Engineer: The target is a PTS sugar transporter subunit IIA from Bacteria, and the binder is a nanobody. Each chain is numbered sequentially from its first residue.

Target sequence: MRLSEMLKEDNVLIGFKGTQKKDIINELIELADKSGRIRDKEEALRAVMAREEMMSTGLEHGIAIPHAKTDSVSEIVMALGISKQGIDFESVDGEPSKIFFLLLAPETAATANVKLLAQIARVTSSAEFRSRIVSADSPAEVIDIISNAE

Starting nanobody, the first reference: DVQLVESGGGLVQAGGSLRLSCAASGFTFSDYNMYWGRQAPGKGREWVSGINPSGSLTAYASSVKGRFTISRDNAKNTLYLQMNNLKPEDTALYYCVKLEVGGFIALPMDLTPAYWGQGTQVTVSS

Folding the sequences together gives this model.
Amino acid sequence: MRLSEMLKEDNVLIGFKGTQKKDIINELIELADKSGRIRDKEEALRAVMAREEMMSTGLEHGIAIPHAKTDSVSEIVMALGISKQGIDFESVDGEPSKIFFLLLAPETAATANVKLLAQIARVTSSAEFRSRIVSADSPAEVIDIISNAE
Amino acid sequence: DVQLVESGGGLVQAGGSLRLSCAASGFTFSDYNMYWGRQAPGKGREWVSGINPSGSLTAYASSVKGRFTISRDNAKNTLYLQMNNLKPEDTALYYCVKLEVGGFIALPMDLTPAYWGQGTQVTVSS
Repeated sequence: MRLSEMLKEDNVLIGFKGTQKKDIINELIELADKSGRIRDKEEALRAVMAREEMMSTGLEHGIAIPHAKTDSVSEIVMALGISKQGIDFESVDGEPSKIFFLLLAPETAATANVKLLAQIARVTSSAEFRSRIVSADSPAEVIDIISNAE
Repeated sequence: DVQLVESGGGLVQAGGSLRLSCAASGFTFSDYNMYWGRQAPGKGREWVSGINPSGSLTAYASSVKGRFTISRDNAKNTLYLQMNNLKPEDTALYYCVKLEVGGFIALPMDLTPAYWGQGTQVTVSS
């Protein structure tokens, strides 16, 4: 499964309005909902926030993967947000988070989740990829960078 | 075969300490992030802590941060969890965990297959 097939330009955001974790997650959910595939946005927000409270999804190298398993979706729904300046997302290495992959998955998508997460980990391990994504000027450019990296 | 064998559990009074160990075999231990998880009676599995291959970066669940310390000894293929100031809500079966997918110590483990040990019981009396 390719990341570029999971993301449309309408599900990519360059620049967040908020600075607090809940605001960022809500913006990502609104971004993801442009696909029309989220049945209950309030429940999706609750689920992602509940998961985030267990252990931060702010990872190393400016990557964050806020996520939840929720019945608010019948298939995997993804959005990608980018903060050029970085956001304090309580990352494990103490660095600001700049590239945010929101993932919403139904309980039945375990195999697809593993493949998608492995693909995210692979492309985001490249410093060149991370730099190009953060420097991108449009959602279309972001999709192109992802497509060429995978 | 991946094998993860936990030990060091027991009964302890609230405020006490325990040190858990996990003997790992069947893979190159020093190449992988390692984690502790737990399961309280009647509840789902909960991720507790993670550590990168060198031990230089660690992560903790908010419920244990400041009280628990994860560490590893790569020469002995052993993972540790020092648990201080234990509370009754820490009562659980504690598991050593290895993920199939590497790269991040805070990888979203609930979306990734993992190898879990048999567990060691920790019981904290009030």

Structures and shifts in binding alike come from computation here; none of them has been measured.

Engineer: The first trial makes two substitutions in CDR3, A106G and P108A. How do they fare?

Analyst: Predicted affinity is higher, so both enter the reference. Before, A106 rests against target V92, and P108 only grazes R51. Afterwards G106 lies loosely among R51, M55, S56, L59, E60 and V92, while A108 has no lasting contact. Nearby, binder M109 now covers R51 and M54, and S62, just past CDR2, pairs backbone to backbone with M54. In exchange, L111 leaves H67 and P113 leaves V114. Smaller side chains may let the loop settle differently, but the trial doesn't separate the two.

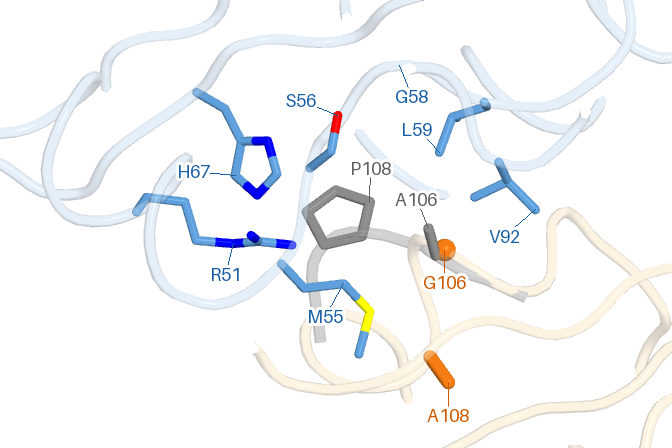
Close-up of A106G and P108A, with the old side chains in gray, the new ones in orange and target residues R51, M55, S56, G58, L59, H67 and V92 in blue. Each close-up shows one of several predicted models, with close polar atoms joined by dashes; only those that persist from model to model count as bonds in the text.

Engineer: Next come V101N, also in CDR3, and G106A, which puts the alanine back. What does the prediction say?

Analyst: The pair ranks level with the reference, which stays as it is. Neither V101 nor N101 reaches the target. A106 gives up the loose contacts of G106, but its backbone hydrogen-bonds to R51. That bond doesn't depend on a side chain, which may be why glycine and alanine come out so alike here.

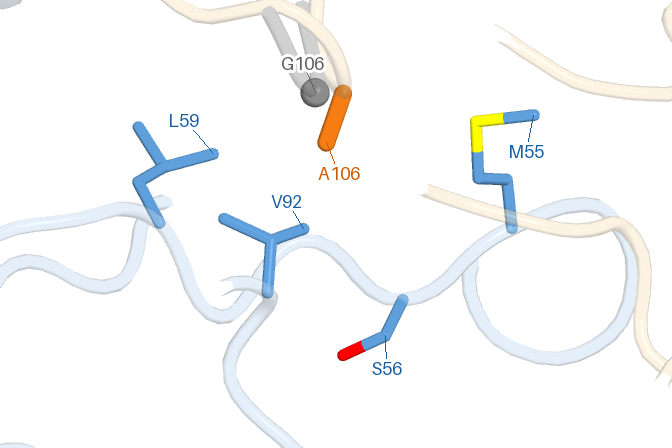
Close-up of G106A, with target residues M55, S56, L59 and V92.

Engineer: The third trial pairs L57A in CDR2 with E100P in CDR3. Where does it land?

Analyst: It ranks higher, and both substitutions join the reference. L57 lies against target E60 and D93; the smaller A57 keeps both and adds V92. Beside it, T58 gains a backbone-to-backbone hydrogen bond with V92, and the one from S62 moves from M54 to E53. Residue 100 doesn't touch the target as glutamate or as proline, so any effect there would be indirect, perhaps through proline's stiffness. The trial can't say which substitution matters more.

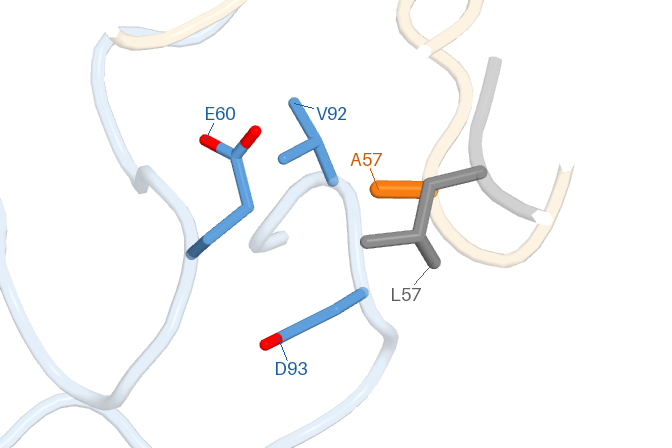
Close-up of L57A, with target residues E60, V92 and D93.

Engineer: Now A57I in CDR2 and D110E in CDR3. What happens?

Analyst: Predicted affinity is lower, and the reference is unchanged. D110 forms a salt bridge with target R51, hydrogen-bonds to H67 and lies against H67 and L117. E110 carries the same charge and keeps the two polar links, but loses L117. I57 stays on V92 and D93 but drops E60, while T58 loses its backbone bond to V92 and I105 its contact there. Isoleucine's bulk may be disturbing CDR2, though glutamate could share the blame.

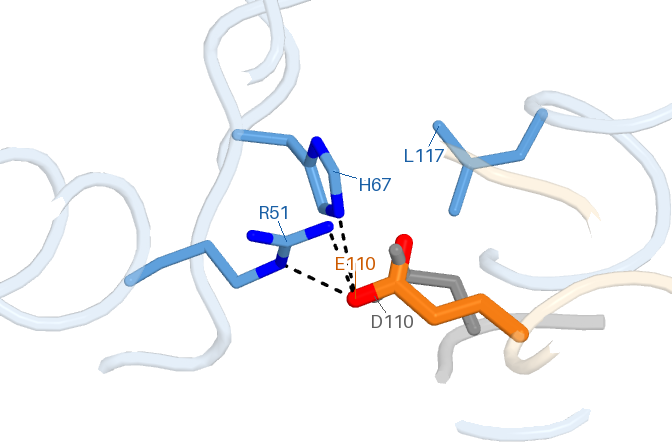
Close-up of D110E, with target residues R51, H67 and L117.

Engineer: The fifth trial has A57P in CDR2 and G103L in CDR3. Result?

Analyst: This pair also ranks lower, so A57 and G103 remain. P57 still lies against E60, V92 and D93, so the difference is elsewhere: T58 loses its backbone bond to V92, S62 loses its own to E53, and A59 comes away from M55. L103 merely brushes A121, where G103 had brushed E60. Proline is rigid and may upset the backbone pairing around CDR2, but G103L isn't ruled out as a cause.

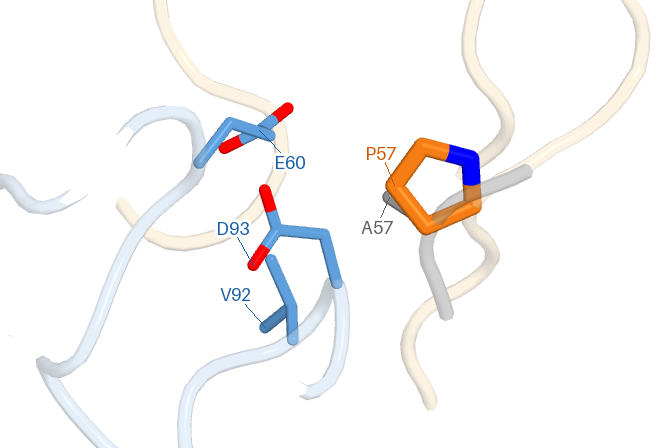
Close-up of A57P, with target residues E60, V92 and D93.

Engineer: What about A57L, which restores the starting leucine, together with M109P in CDR3?

Analyst: There is no real change in predicted affinity, and the reference stands. L57 touches the same E60, V92 and D93 as A57, and P109 keeps M109's contacts with R51, M54 and M55. Binder K65 gains a salt bridge with target E90, while F104 leaves I63 and L111 leaves A118. These gains and losses may roughly cancel.

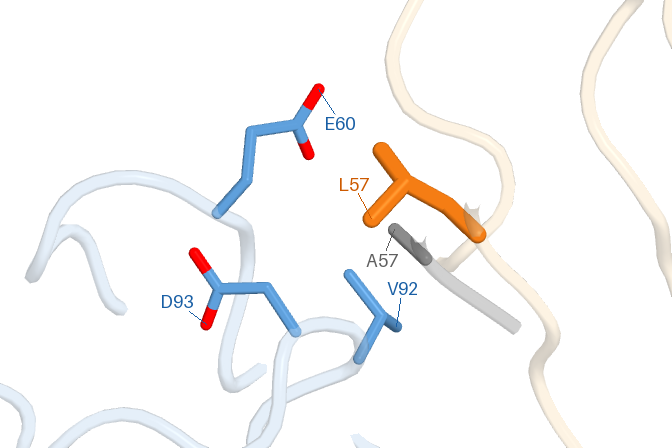
Close-up of A57L, with target residues E60, V92 and D93.

Engineer: The seventh trial changes two CDR3 leucines, L107Y and L111G. How does it rank?

Analyst: Far lower, and both leucines stay. In the reference, L107 sits against target L59, and L111 covers L117 and A118. For the variant, the model doesn't settle on a placement worth trusting, so its new contacts can't be read. Glycine has no greasy side chain to offer L117 and A118, which may contribute, but L107Y could matter as much.

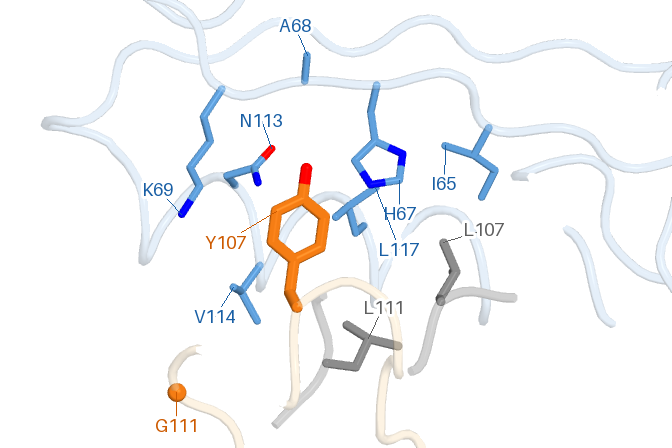
L107Y and L111G laid onto the earlier design's pose, with target residues I65, H67, A68, K69, N113, V114 and L117.

Engineer: Then A57Y in CDR2 with D110T in CDR3. What is the outcome?

Analyst: Predicted affinity is far lower, and the reference holds. Again the complex has no reliable predicted arrangement. What is at stake is clear from the reference: A57 touches E60, V92 and D93, and D110 holds R51 by charge and H67 by a hydrogen bond. Threonine is uncharged and can't replace that salt bridge, a likely part of the drop, though the large tyrosine is a second suspect.

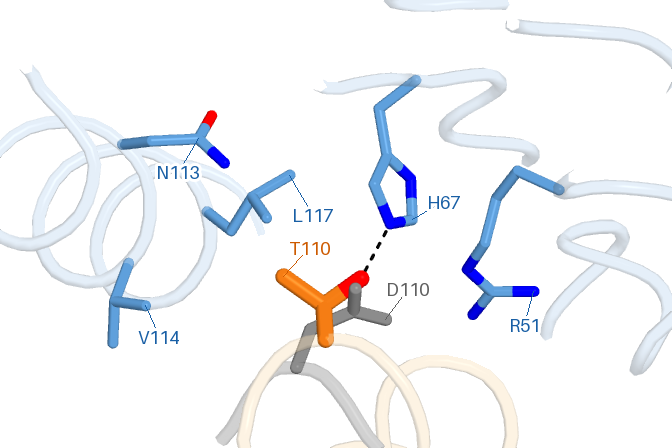
Close-up of D110T, with target residues R51, H67, N113, V114 and L117.

Engineer: Trial nine combines S56G in CDR2 and I105F in CDR3. Where does that leave us?

Analyst: With the same reference, because the pair ranks far lower. Yet the contacts change little. S56 only skims V92 and D93, and G56 still skims V92. F105 lies against V92 just as I105 does, while neighboring F104 loses E60. So modest a shift doesn't account for so large a drop, and the cause stays open.

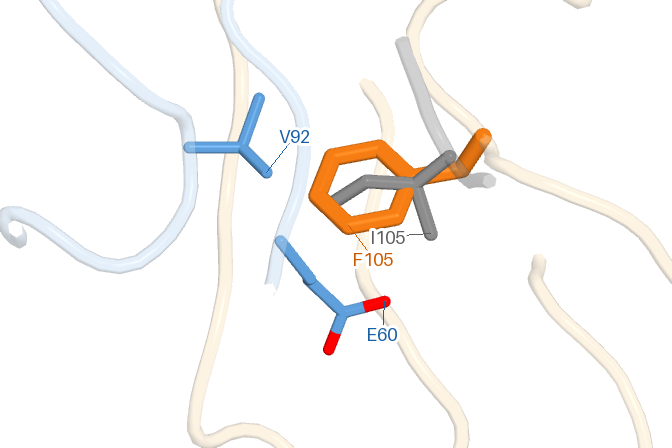
Close-up of I105F, with target residues E60 and V92.

Engineer: Now two in CDR3, G106A again and D110G. What is predicted?

Analyst: A far lower rank, so neither is kept. The reference has the backbone of G106 hydrogen-bonded to R51, and D110 bound to R51 and H67; the variant has no dependable pose to compare. Glycine removes the acid that pairs with R51. Because G106A made no real difference alongside V101N, suspicion falls mainly on D110G, without proof.

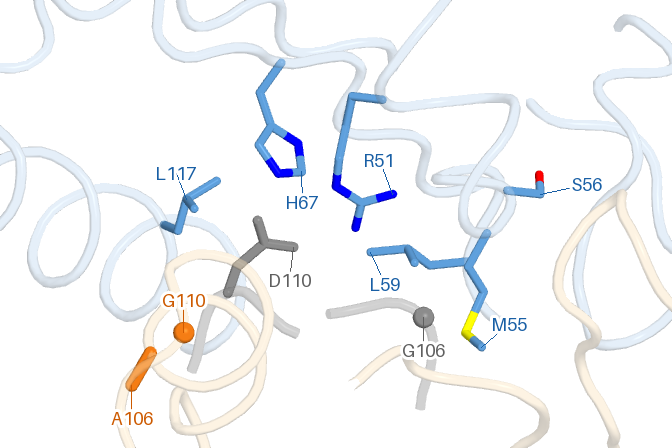
D110G and G106A laid onto the earlier design's pose, with target residues R51, M55, S56, L59, H67 and L117.

Engineer: Next, F104W and L111A, both in CDR3. How do they do?

Analyst: Predicted affinity is lower, and the reference doesn't move. W104 keeps L59, E60 and A121, trades I63 for H61 and adds S125. Elsewhere, N52 gains a hydrogen bond to E60, and K65 a salt bridge with E90. Against those gains, A111 is too small to keep L111's contacts with L117 and A118. That lost greasy contact may outweigh the rest, although tryptophan's own effect isn't isolated.

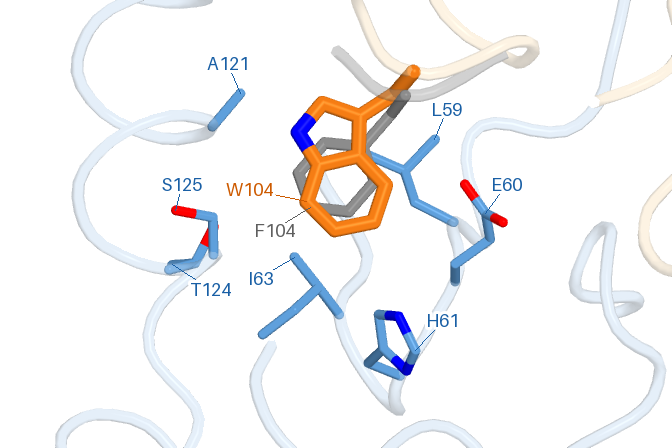
Close-up of F104W, with target residues L59, E60, H61, I63, A121, T124 and S125.

Engineer: Trial twelve brings S56G back, now with G106E. What comes of it?

Analyst: The pair ranks far lower, and S56 and G106 are retained. No convincing arrangement emerges, so the contacts can't be followed. G106 lies in a tight spot near target E60, where a larger, negatively charged glutamate could be unwelcome. S56G has now been in two pairs that fell a long way, so it can't be cleared either.

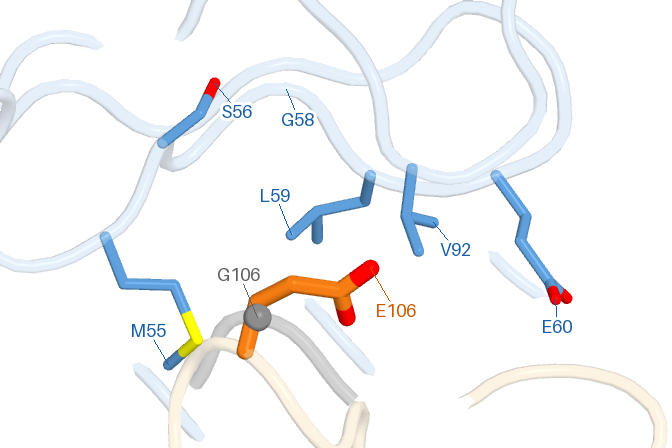
Close-up of G106E, with target residues M55, S56, G58, L59, E60 and V92.

Engineer: The next two lie near the start of CDR3: L99T and V101P. What do they do?

Analyst: Predicted affinity is far higher, and both enter the reference. Neither position touches the target, before or after. The one recorded gain is a hydrogen bond from S62 to E53, too little to explain the size of the improvement. Proline's rigidity may help hold CDR3 in shape, but that is a guess, and L99T could be contributing.

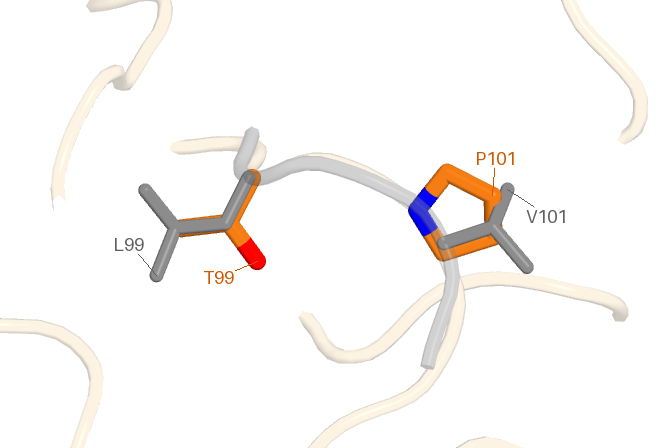
Close-up of L99T and V101P, with no target residue close enough to be drawn.

Engineer: From that reference, trial fourteen makes F104V and D110L in CDR3. Outcome?

Analyst: It ranks far lower, so F104 and D110 stay. This time the contacts can be compared. F104 covers L59, E60 and A121; the smaller V104 reaches only L59. L110 still touches L117 but loses both the salt bridge with R51 and the hydrogen bond to H67, and L111 comes off L117 and A118. K65 gains a salt bridge with E90, evidently not enough to compensate. An uncharged leucine can't answer R51's charge, which probably accounts for part of the loss.

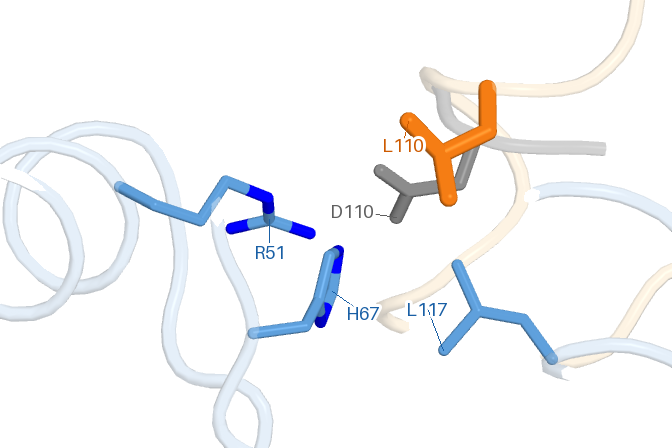
Close-up of D110L, with target residues R51, H67 and L117.

Engineer: What about two positive charges, A57K in CDR2 and L107R in CDR3?

Analyst: Predicted affinity is far lower, and the reference is kept. The model finds no firm pose. On charge alone, lysine might suit E60 and D93, so opposite charge evidently isn't enough to rescue this pair. At 107, charged arginine is a poor substitute for a greasy leucine resting against L59, which may be part of the problem.

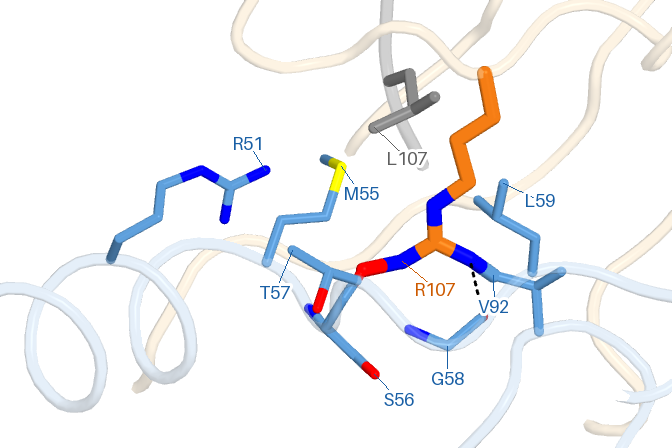
Close-up of L107R, with target residues R51, M55, S56, T57, G58, L59 and V92.

Engineer: Trial sixteen tries A57R in CDR2 with I105Y in CDR3. And?

Analyst: Far lower in rank, with the reference intact. Once more there is no trustworthy pose. Arginine, like lysine, has the charge to complement E60 and D93, but it is far larger than alanine, and size may count for more here. I105Y also swaps a greasy residue on V92 for a bulkier, more polar one, so the cause remains shared.

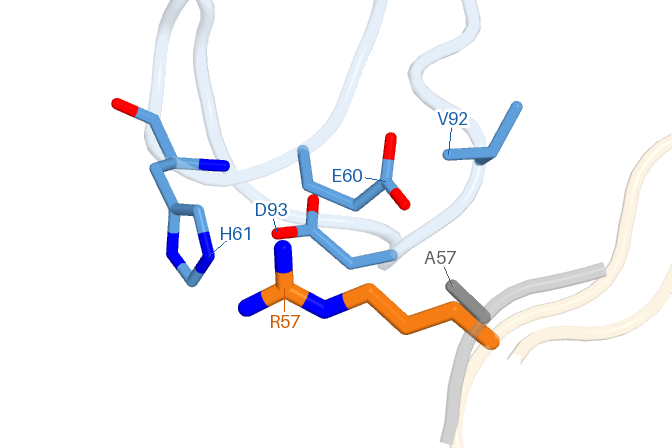
A57R laid onto the earlier design's pose, with target residues E60, H61, V92 and D93.

Engineer: Last, T58K in CDR2 and M109G in CDR3. Does either belong in the reference?

Analyst: No: the pair ranks lower. K58 keeps the backbone bond to V92, which needs no particular side chain. G109, however, loses everything M109 has on R51, M54 and M55. Having no side chain to cover them is the likelier reason, though T58K isn't tested alone.

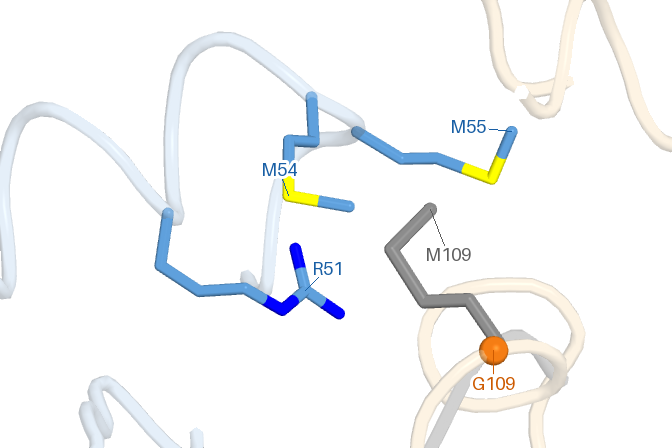
Close-up of M109G, with target residues R51, M54 and M55.

Engineer: So which design finishes best?

Analyst: The reference from the L99T and V101P trial. It ranks far higher than the start and carries six substitutions: L57A, L99T, E100P, V101P, A106G and P108A.

Final design: DVQLVESGGGLVQAGGSLRLSCAASGFTFSDYNMYWGRQAPGKGREWVSGINPSGSATAYASSVKGRFTISRDNAKNTLYLQMNNLKPEDTALYYCVKTPPGGFIGLAMDLTPAYWGQGTQVTVSS

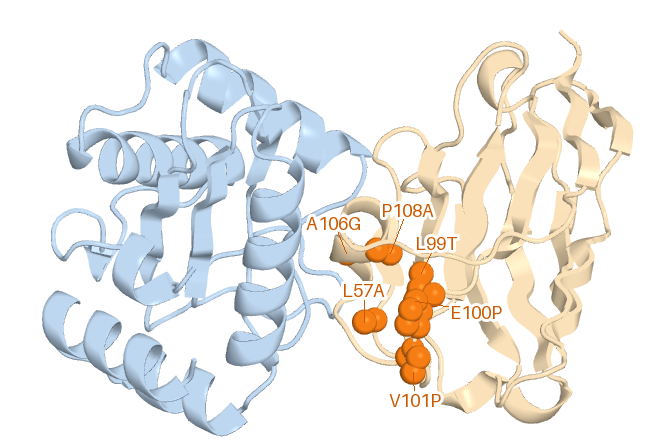
The whole final complex, with the target in pale blue, the binder in pale orange and the side chains that differ from the start as orange spheres.

Engineer: What does this target want from a binder?

Analyst: The predictions favor an acid at 110, ideally aspartate, facing R51 and H67. Glutamate came with a lower rank, and threonine, glycine and leucine with far lower ones, always alongside a second substitution. Around that acid they favor greasy side chains: F104 over L59 and A121, I105 on V92, L107 on L59, and L111 on V114, L117 and A118. Shrinking 111 or putting arginine at 107 went with losses. Position 109 needs something that covers R51, M54 and M55; methionine does, proline seems to manage, and glycine does not.

In CDR2, a small residue at 57 looks safest beside E60, V92 and D93. Leucine held level in one pair, while isoleucine, proline, tyrosine, lysine and arginine all appeared in pairs that fell. Keep the backbone bonds from T58 to V92 and from S62 to E53. At 106, glycine or alanine serves, and glutamate is best avoided.

Finally, look beyond the contacts. The largest predicted gain came from positions 99 and 101, which never touch the target, so the residues supporting CDR3 deserve attention too, even though the reason for that gain is unresolved.